Q: Which surface of pig Nectin-1's Ig-like V-type domain does this minibinder cover?

Target: QVVQVNDSMYGFIGTDVVLHCSFANPLPGVKITQVTWQKATNGSKQNVAIYNPAMGVSVLAPYRERVEFLRPSFTDGTIRLSRLELEDEGVYICEFATFPAGNRESQLNLT

Starting binder: SKEEKFRKRVIRMSKGEKPEVEDFKEMVEETKEILEEIKKEEYSKQAKKQAVRIAMGSNRELAEKIKEVDDKELKKILKNIEKELKETKKELN

Predicted starting complex, target first:
């Protein structure tokens, strides 16, 4: 069971970028309960967007209107980040929370 | 399908559409299923603790969203689920 993301992404200010994230080869009986995107900043993490079956979608304020899930599913957390800003540069983390197996995550750099 | 309904619901909510009663029924059912799965003896205490934490956060968000819907029965169901989640959390500590 693996979270698959792009290795590294390059984007230009004012353009859009797609941050791919998918959960590969889920085992039978394992449920995906939540998908979370976070951005790592100076040793801390900031939530970008969260979705799960029980609450729907939550996109946090700095990213509101600029982040959308392209093909949301239990195994696909791919987002589009629109109108890139210089402050968007950094490490992004895609995490799938699963039960009973626990969380799986992977990260990519946006430069 | 269940996955297709979930996908459509997420897309609509991402565009700013407010959930309808049918959406809340589906979301409440998902939470009930998770709670029932957590209660099974075959899972580790740590896995159950994580799932309860996620479920409690989700239920809190759902309770806020449902305030805009005039459905007292669903609101009661969410309150009962909140109570069960808190009890389950205590039992795991």
């Amino acid at each position: 069971q693996v979270v698959q993301v792009n290795d590294s992404m390059y984007g230009f200010i004012g353009t859009d970028v797609v941050l791919h994230c998918s959960f590969a080869n889920p085992l039978p009986g394992v449920k995906i309960t939540q998908v979370t995107w976070q951005k790592a900043t100076n040793g801390s993490k900031q939530n970008v967007a969260i979705y799960n079956p029980a609450m729907g979608v939550s996109v946090l304020a700095p990213y509101r209107e600029r982040v959308e899930f392209l093909r949301p599913s239990f195994t696909d957390g791919t987002i589009r980040l629109s109108r890139l800003e210089l402050e968007d540069e950094g490490v992004y983390i895609c995490e799938f929370a699963t039960f009973p197996a626990g969380n799986r995550e992977s990260q990519l750099n946006l430069t | 399908s269940k996955e297709e309904k979930f996908r459509k619901r997420v897309i609509r909510m991402s565009k700013g559409e407010k959930p309808e009663v049918e959406d809340f029924k589906e979301m409440v059912e998902e939470t009930k299923e998770i709670l029932e799965e957590i209660k099974k003896e075959e899972y580790s205490k740590q896995a159950k603790k994580q799932a309860v934490r996620i479920a409690m956060g989700s239920n809190r968000e759902l309770a806020e969203k449902i305030k805009e819907v005039d459905d007292k029965e669903l609101k009661k169901i969410l309150k009962n689920i909140e109570k069960e989640l808190k009890e389950t959390k205590k039992e795991l500590n």

A: Its three helices cover strands and loops around the target's Tyr51 to Val57, flanked by Pro72 and Phe74 on one side and Phe99 and Pro100 on the other. All structures and binding outcomes here are computed, not measured. Each variant is compared with its parent, the best design so far.

Q: What does R9I+E37L do to the binder?

A: Predicted binding is reduced. In the parent, Arg9 hydrogen-bonds to the backbone of target Pro53, and Glu37 rests against target Phe99. The variant has no reliable pose, so its contacts cannot explain the result.

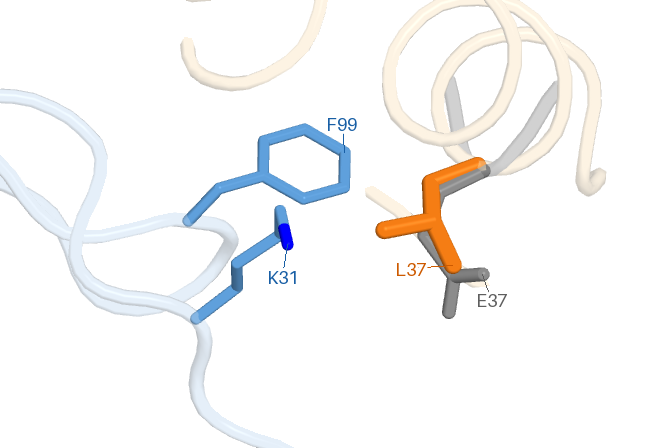
E37L near target Lys31 and Phe99, with the old side chain gray, the new one orange and target residues blue. These views use one predicted model apiece and draw its polar contacts as dashes; the discussion ignores those that don't recur across predictions.

Q: And E3D+Y43F+K65Y?

A: The modelled interaction gets weaker. The parent's Glu3 touches target Phe74, its Tyr43 meets target Phe99 and Pro100, and its Lys65 grazes target Met55 and Val57. With the variant's placement uncertain, no single replacement can be blamed.

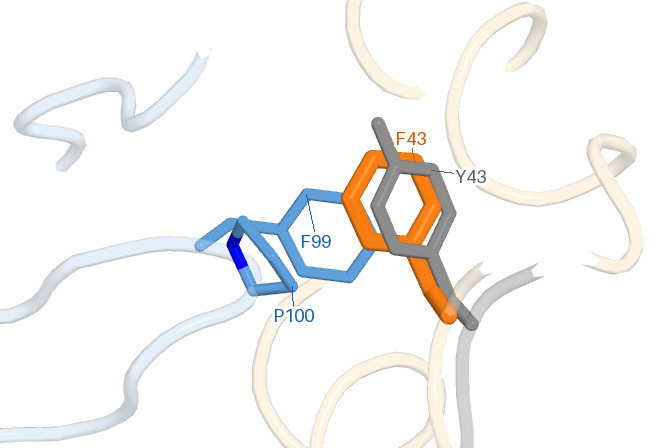
Y43F laid onto the parent's pose, beside target Phe99 and Pro100.

Q: What about S14A alone?

A: It is predicted to impair binding. Binder Ser14 only brushes target Val57 and Phe69. Removing its hydroxyl leaves no dependable pose, hinting that a polar group is useful here.

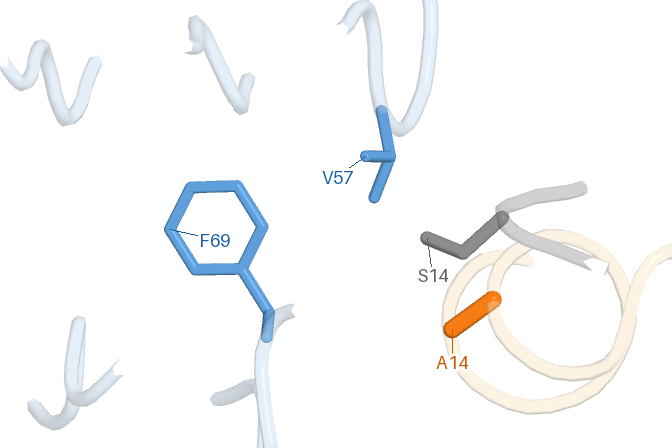
S14A beside target Val57 and Phe69.

Q: How does E3D+F6L+E30D+A51G fare?

A: Predicted binding is weaker. Every side chain shrinks, including binder Phe6, which lies against target Tyr51, Asn52, Pro53 and Phe74. Lost packing or a helix loosened by glycine could be responsible, but no clear pose emerges. The starting design remains the parent.

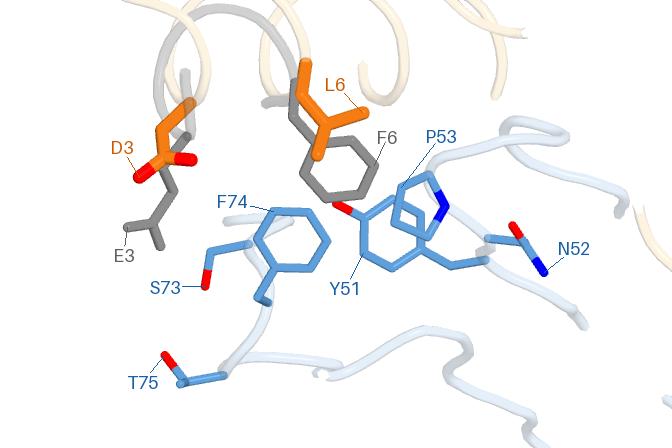
F6L and E3D near target Tyr51, Pro53 and Phe74.

Q: What happens with S14Q+E37L?

A: The modelled interaction gets much stronger, making this the parent. Binder Gln14 reaches further than serine, contacting target Val57, Glu68 and Phe69 and hydrogen-bonding to the Phe69 backbone. Binder Leu37 keeps the contact with target Phe99, whose ring plausibly suits leucine better than charged glutamate. Binder Glu3 also gains hydrogen bonds to target Ser73 and Phe74. Neither replacement is tested alone, so the credit belongs to the pair.

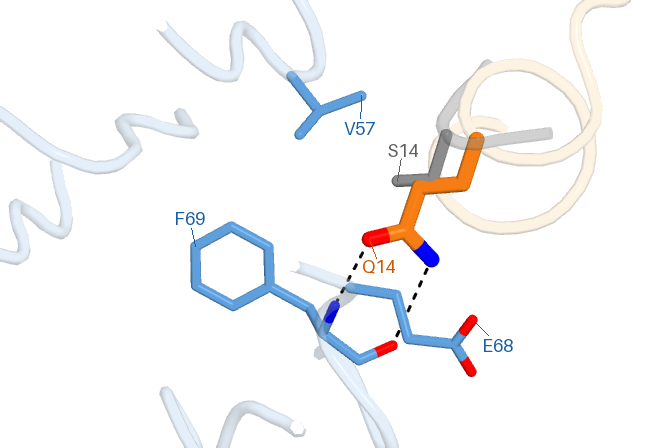
S14Q beside target Val57, Glu68 and Phe69.

Q: And E3D+R9I+K49R+G57Q?

A: Predicted binding is improved, and all four carry forward. Binder Asp3 keeps the hydrogen bond to the target's Phe74 backbone but loses the one to Ser73. Binder Ile9 gives up arginine's bond to target Pro53, while Arg49 and Gln57 make no lasting target contact. The gain may come indirectly: replacing glycine could steady the third helix, where binder Lys65 gains a hydrogen bond to the backbone of target Val57.

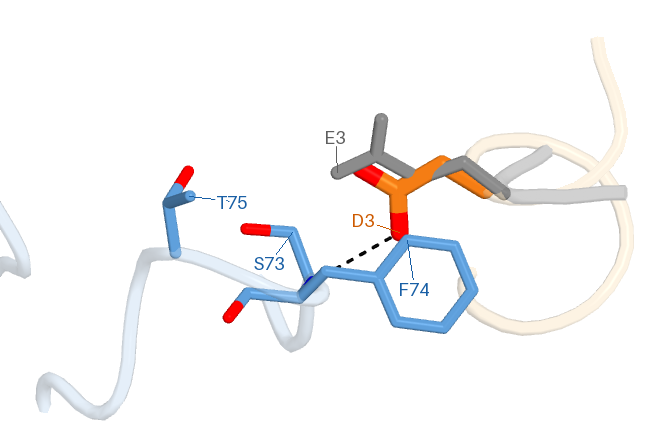
E3D beside target Ser73, Phe74 and Thr75.

Q: What does F24L do?

A: It is expected to hurt binding. Neither side chain at binder position 24 holds a contact with the target, yet binder Lys65 loses its bond to target Val57. Perhaps the smaller leucine shifts how the helices fit together.

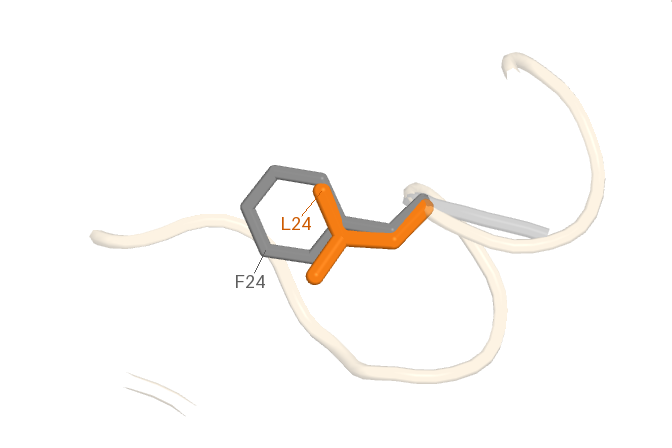
F24L, with no target residue close enough to be drawn.

Q: And E61S?

A: Predicted binding is reduced. Serine touches target Met55 as glutamate does, but binder Lys65 loses its hydrogen bonds to the backbone of target Met55 and Val57. In this parent, glutamate may help position the lysine.

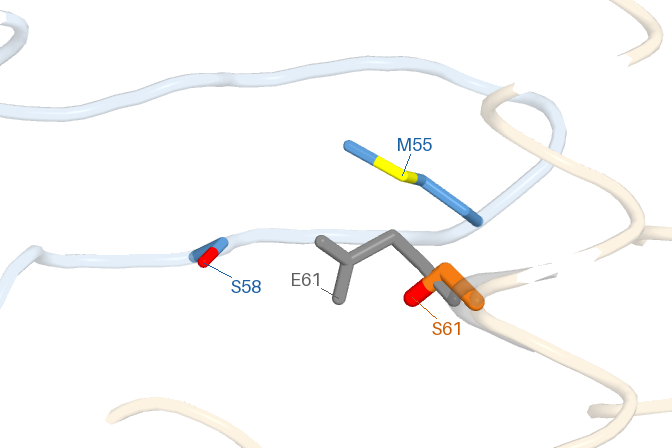
E61S beside target Met55 and Ser58.

Q: What comes of K65M?

A: The modelled interaction gets much weaker, with no trustworthy pose. Methionine has similar reach but lacks the amino group that binder Lys65 offers to the backbone of target Met55 and Val57. Losing that group or its charge is a plausible cause.

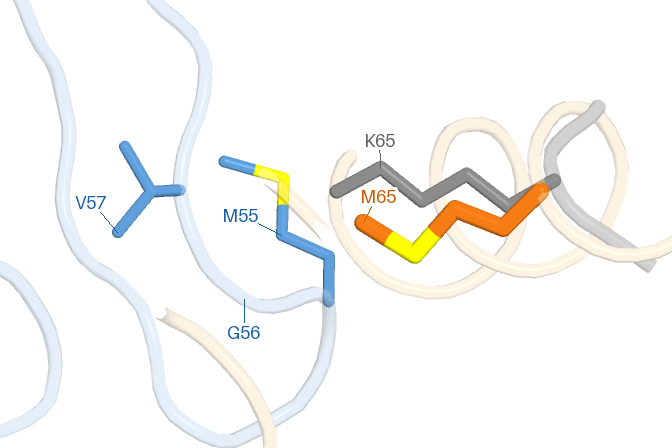
K65M laid onto the parent's pose, beside target Met55, Gly56 and Val57.

Q: How about M27P+E33L+Y43F?

A: Predicted binding is far weaker, and the pose is unresolved. Proline could disrupt the second helix where binder Met27 meets target Ala54 and Met55. Leucine cannot keep binder Glu33's salt bridge to target Lys31, and binder position 43 loses its hydroxyl. Any of these might contribute.

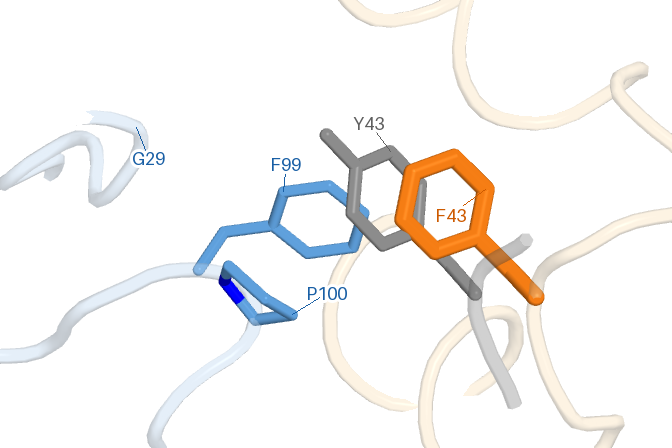
Y43F laid onto the parent's pose, near target Gly29, Phe99 and Pro100.

Q: And F6M+M27F+Y43L+S58T?

A: This is predicted to impair binding severely. The binder loses aromatic rings beside target Pro53 and Phe99, while positions 27 and 58 add bulk beside target Met55. Crowding is possible, but the complex is too uncertain to tell.

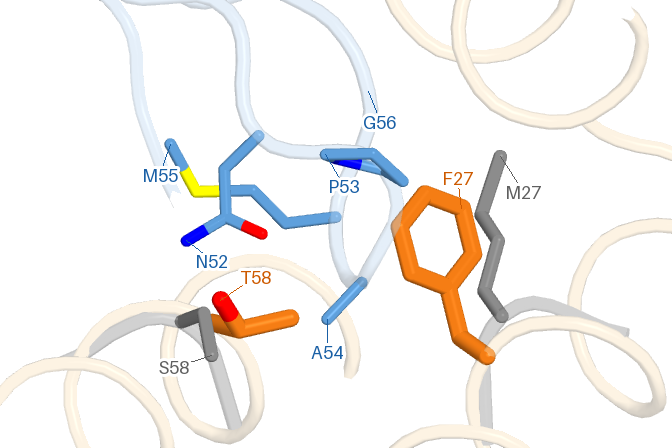
M27F and S58T laid onto the parent's pose, near target Asn52, Ala54 and Met55.

Q: What about D3Y+F6V+E33Y?

A: Predicted binding is greatly reduced, with no settled placement. The binder gives up the small aspartate beside target Phe74, the ring against target Pro53 and a salt bridge to target Lys31. Their effects cannot be separated.

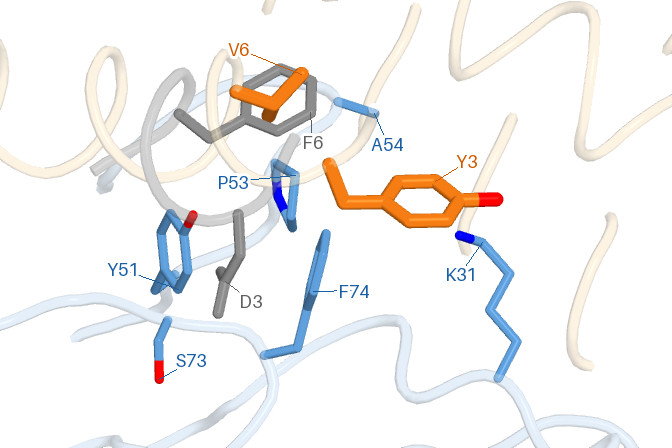
D3Y and F6V laid onto the parent's pose, near target Pro53, Ser73 and Phe74.

Q: How does I11L+E30W do?

A: The modelled interaction gets far weaker. Binder Leu11 still meets target Pro72. Binder Trp30 spreads over target Lys31, Thr33, Pro53, Ala54 and Phe74, but forfeits glutamate's salt bridge to Lys31, and binder Lys65 loses its backbone bonds. Broader contact apparently fails to compensate.

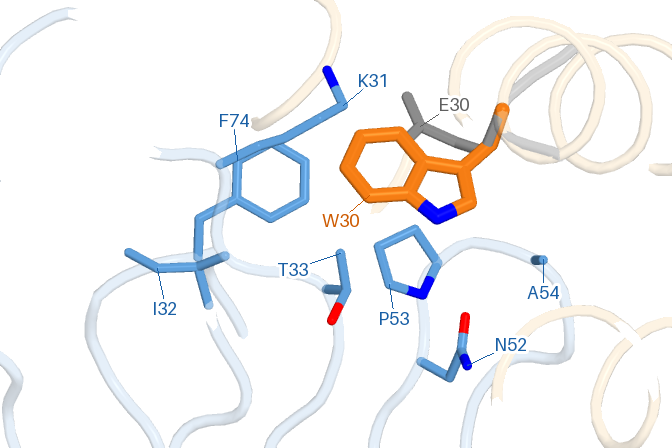
E30W among target Lys31, Thr33, Pro53, Ala54 and Phe74.

Q: And F6V+I34F+L37N+K48R?

A: It is expected to hurt binding badly, and no convincing pose appears. Binder position 6 shrinks beside target Pro53, 34 grows beside target Lys31, and 37 turns polar against target Phe99, which 48 only skims. Poorer nonpolar packing is one possible explanation.

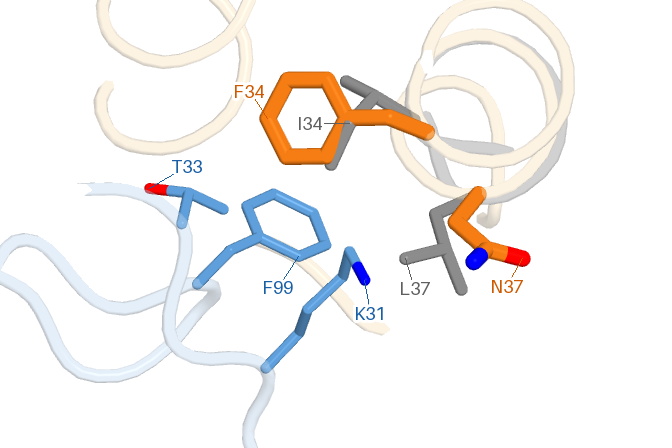
I34F and L37N laid onto the parent's pose, near target Lys31, Thr33 and Phe99.

Q: What does V10A do?

A: Predicted binding is stronger, giving a new parent. Binder Ala10 keeps valine's contacts with target Tyr51 and Pro72 but lets go of Val57, which binder Gln14 now touches. Alanine is small and favors helices, so the first helix may seat more comfortably. Binder Lys65 loses its backbone bonds here too, so they alone cannot explain the earlier outcomes.

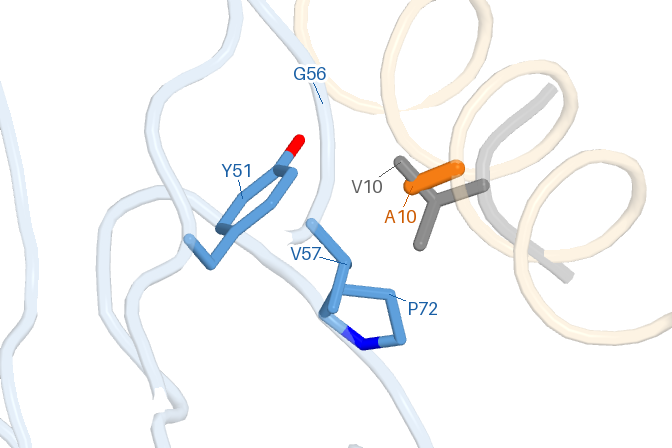
V10A among target Tyr51, Gly56, Val57 and Pro72.

Q: And L37I+L62R?

A: Predicted binding is sharply reduced. Binder Ile37 keeps target Phe99 and adds Lys31, while binder Arg62 hydrogen-bonds to the backbone of target Ala54, which leucine merely grazes. These contacts do not explain the loss. A partly buried charge or isoleucine's branching might.

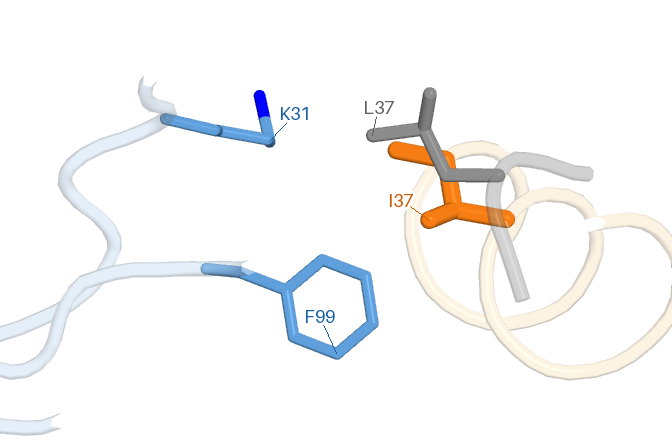
L37I beside target Lys31 and Phe99.

Q: What happens with I34L+I38A+E61S?

A: It is predicted to improve binding and becomes the parent. Binder position 34 moves from target Lys31 to Thr33, position 38 stays clear of the target, and Ser61 keeps touching target Met55. Binder Ile54 shifts from target Gln34 to Thr33, and binder Gln57 reaches Met55, suggesting repacked helices. E61S alone is unfavorable in an earlier parent, so its effect may depend on context, or its partners may outweigh it.

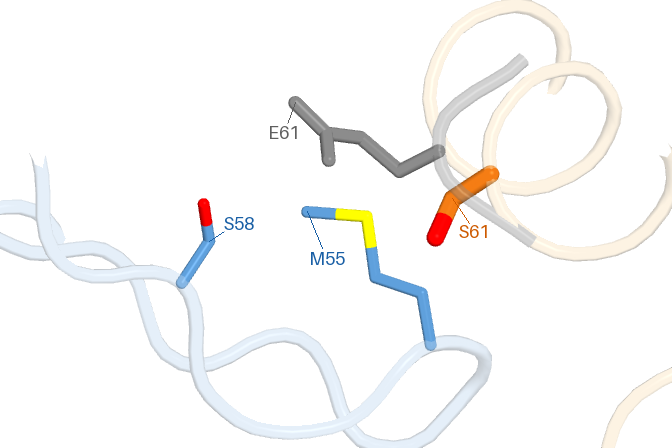
E61S beside target Met55 and Ser58.

Q: Which design is best overall?

A: That one, with predicted binding far stronger than at the start. It carries E3D+R9I+V10A+S14Q+I34L+E37L+I38A+K49R+G57Q+E61S.

Final binder: SKDEKFRKIAIRMQKGEKPEVEDFKEMVEETKELLELAKKEEYSKQAKRQAVRIAMQSNRSLAEKIKEVDDKELKKILKNIEKELKETKKELN

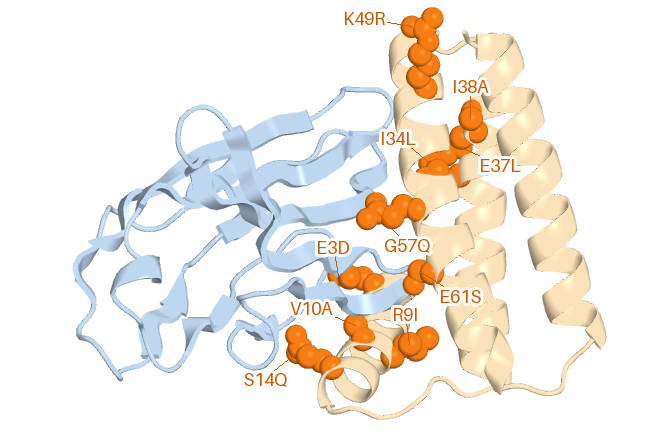
The final complex, with the target pale blue, the binder pale orange and side chains that differ from the start as orange spheres.

Q: What does this target want from a binder?

A: The predictions favor a small alanine at binder position 10 against target Tyr51 and Pro72, and glutamine at 14 reaching the target's Phe69 backbone. They favor largely nonpolar cover for target Phe99 and Pro100, from binder Leu37, Tyr43, Ala47 and Ala51. The best design also sets Asp3 by target Phe74, Phe6 against target Pro53, Met27 and small serines at 58 and 61 against target Met55, and Glu30 and Glu33 opposite target Lys31.

They disfavor alanine at binder position 14, leucine at 24 and methionine at 65. Variants that replace binder Phe6, Tyr43 or the glutamates facing target Lys31 also lose predicted binding, though always alongside other replacements. Avoid adding bulk merely to gain contacts, since a broader interface can still be a weaker one in these models.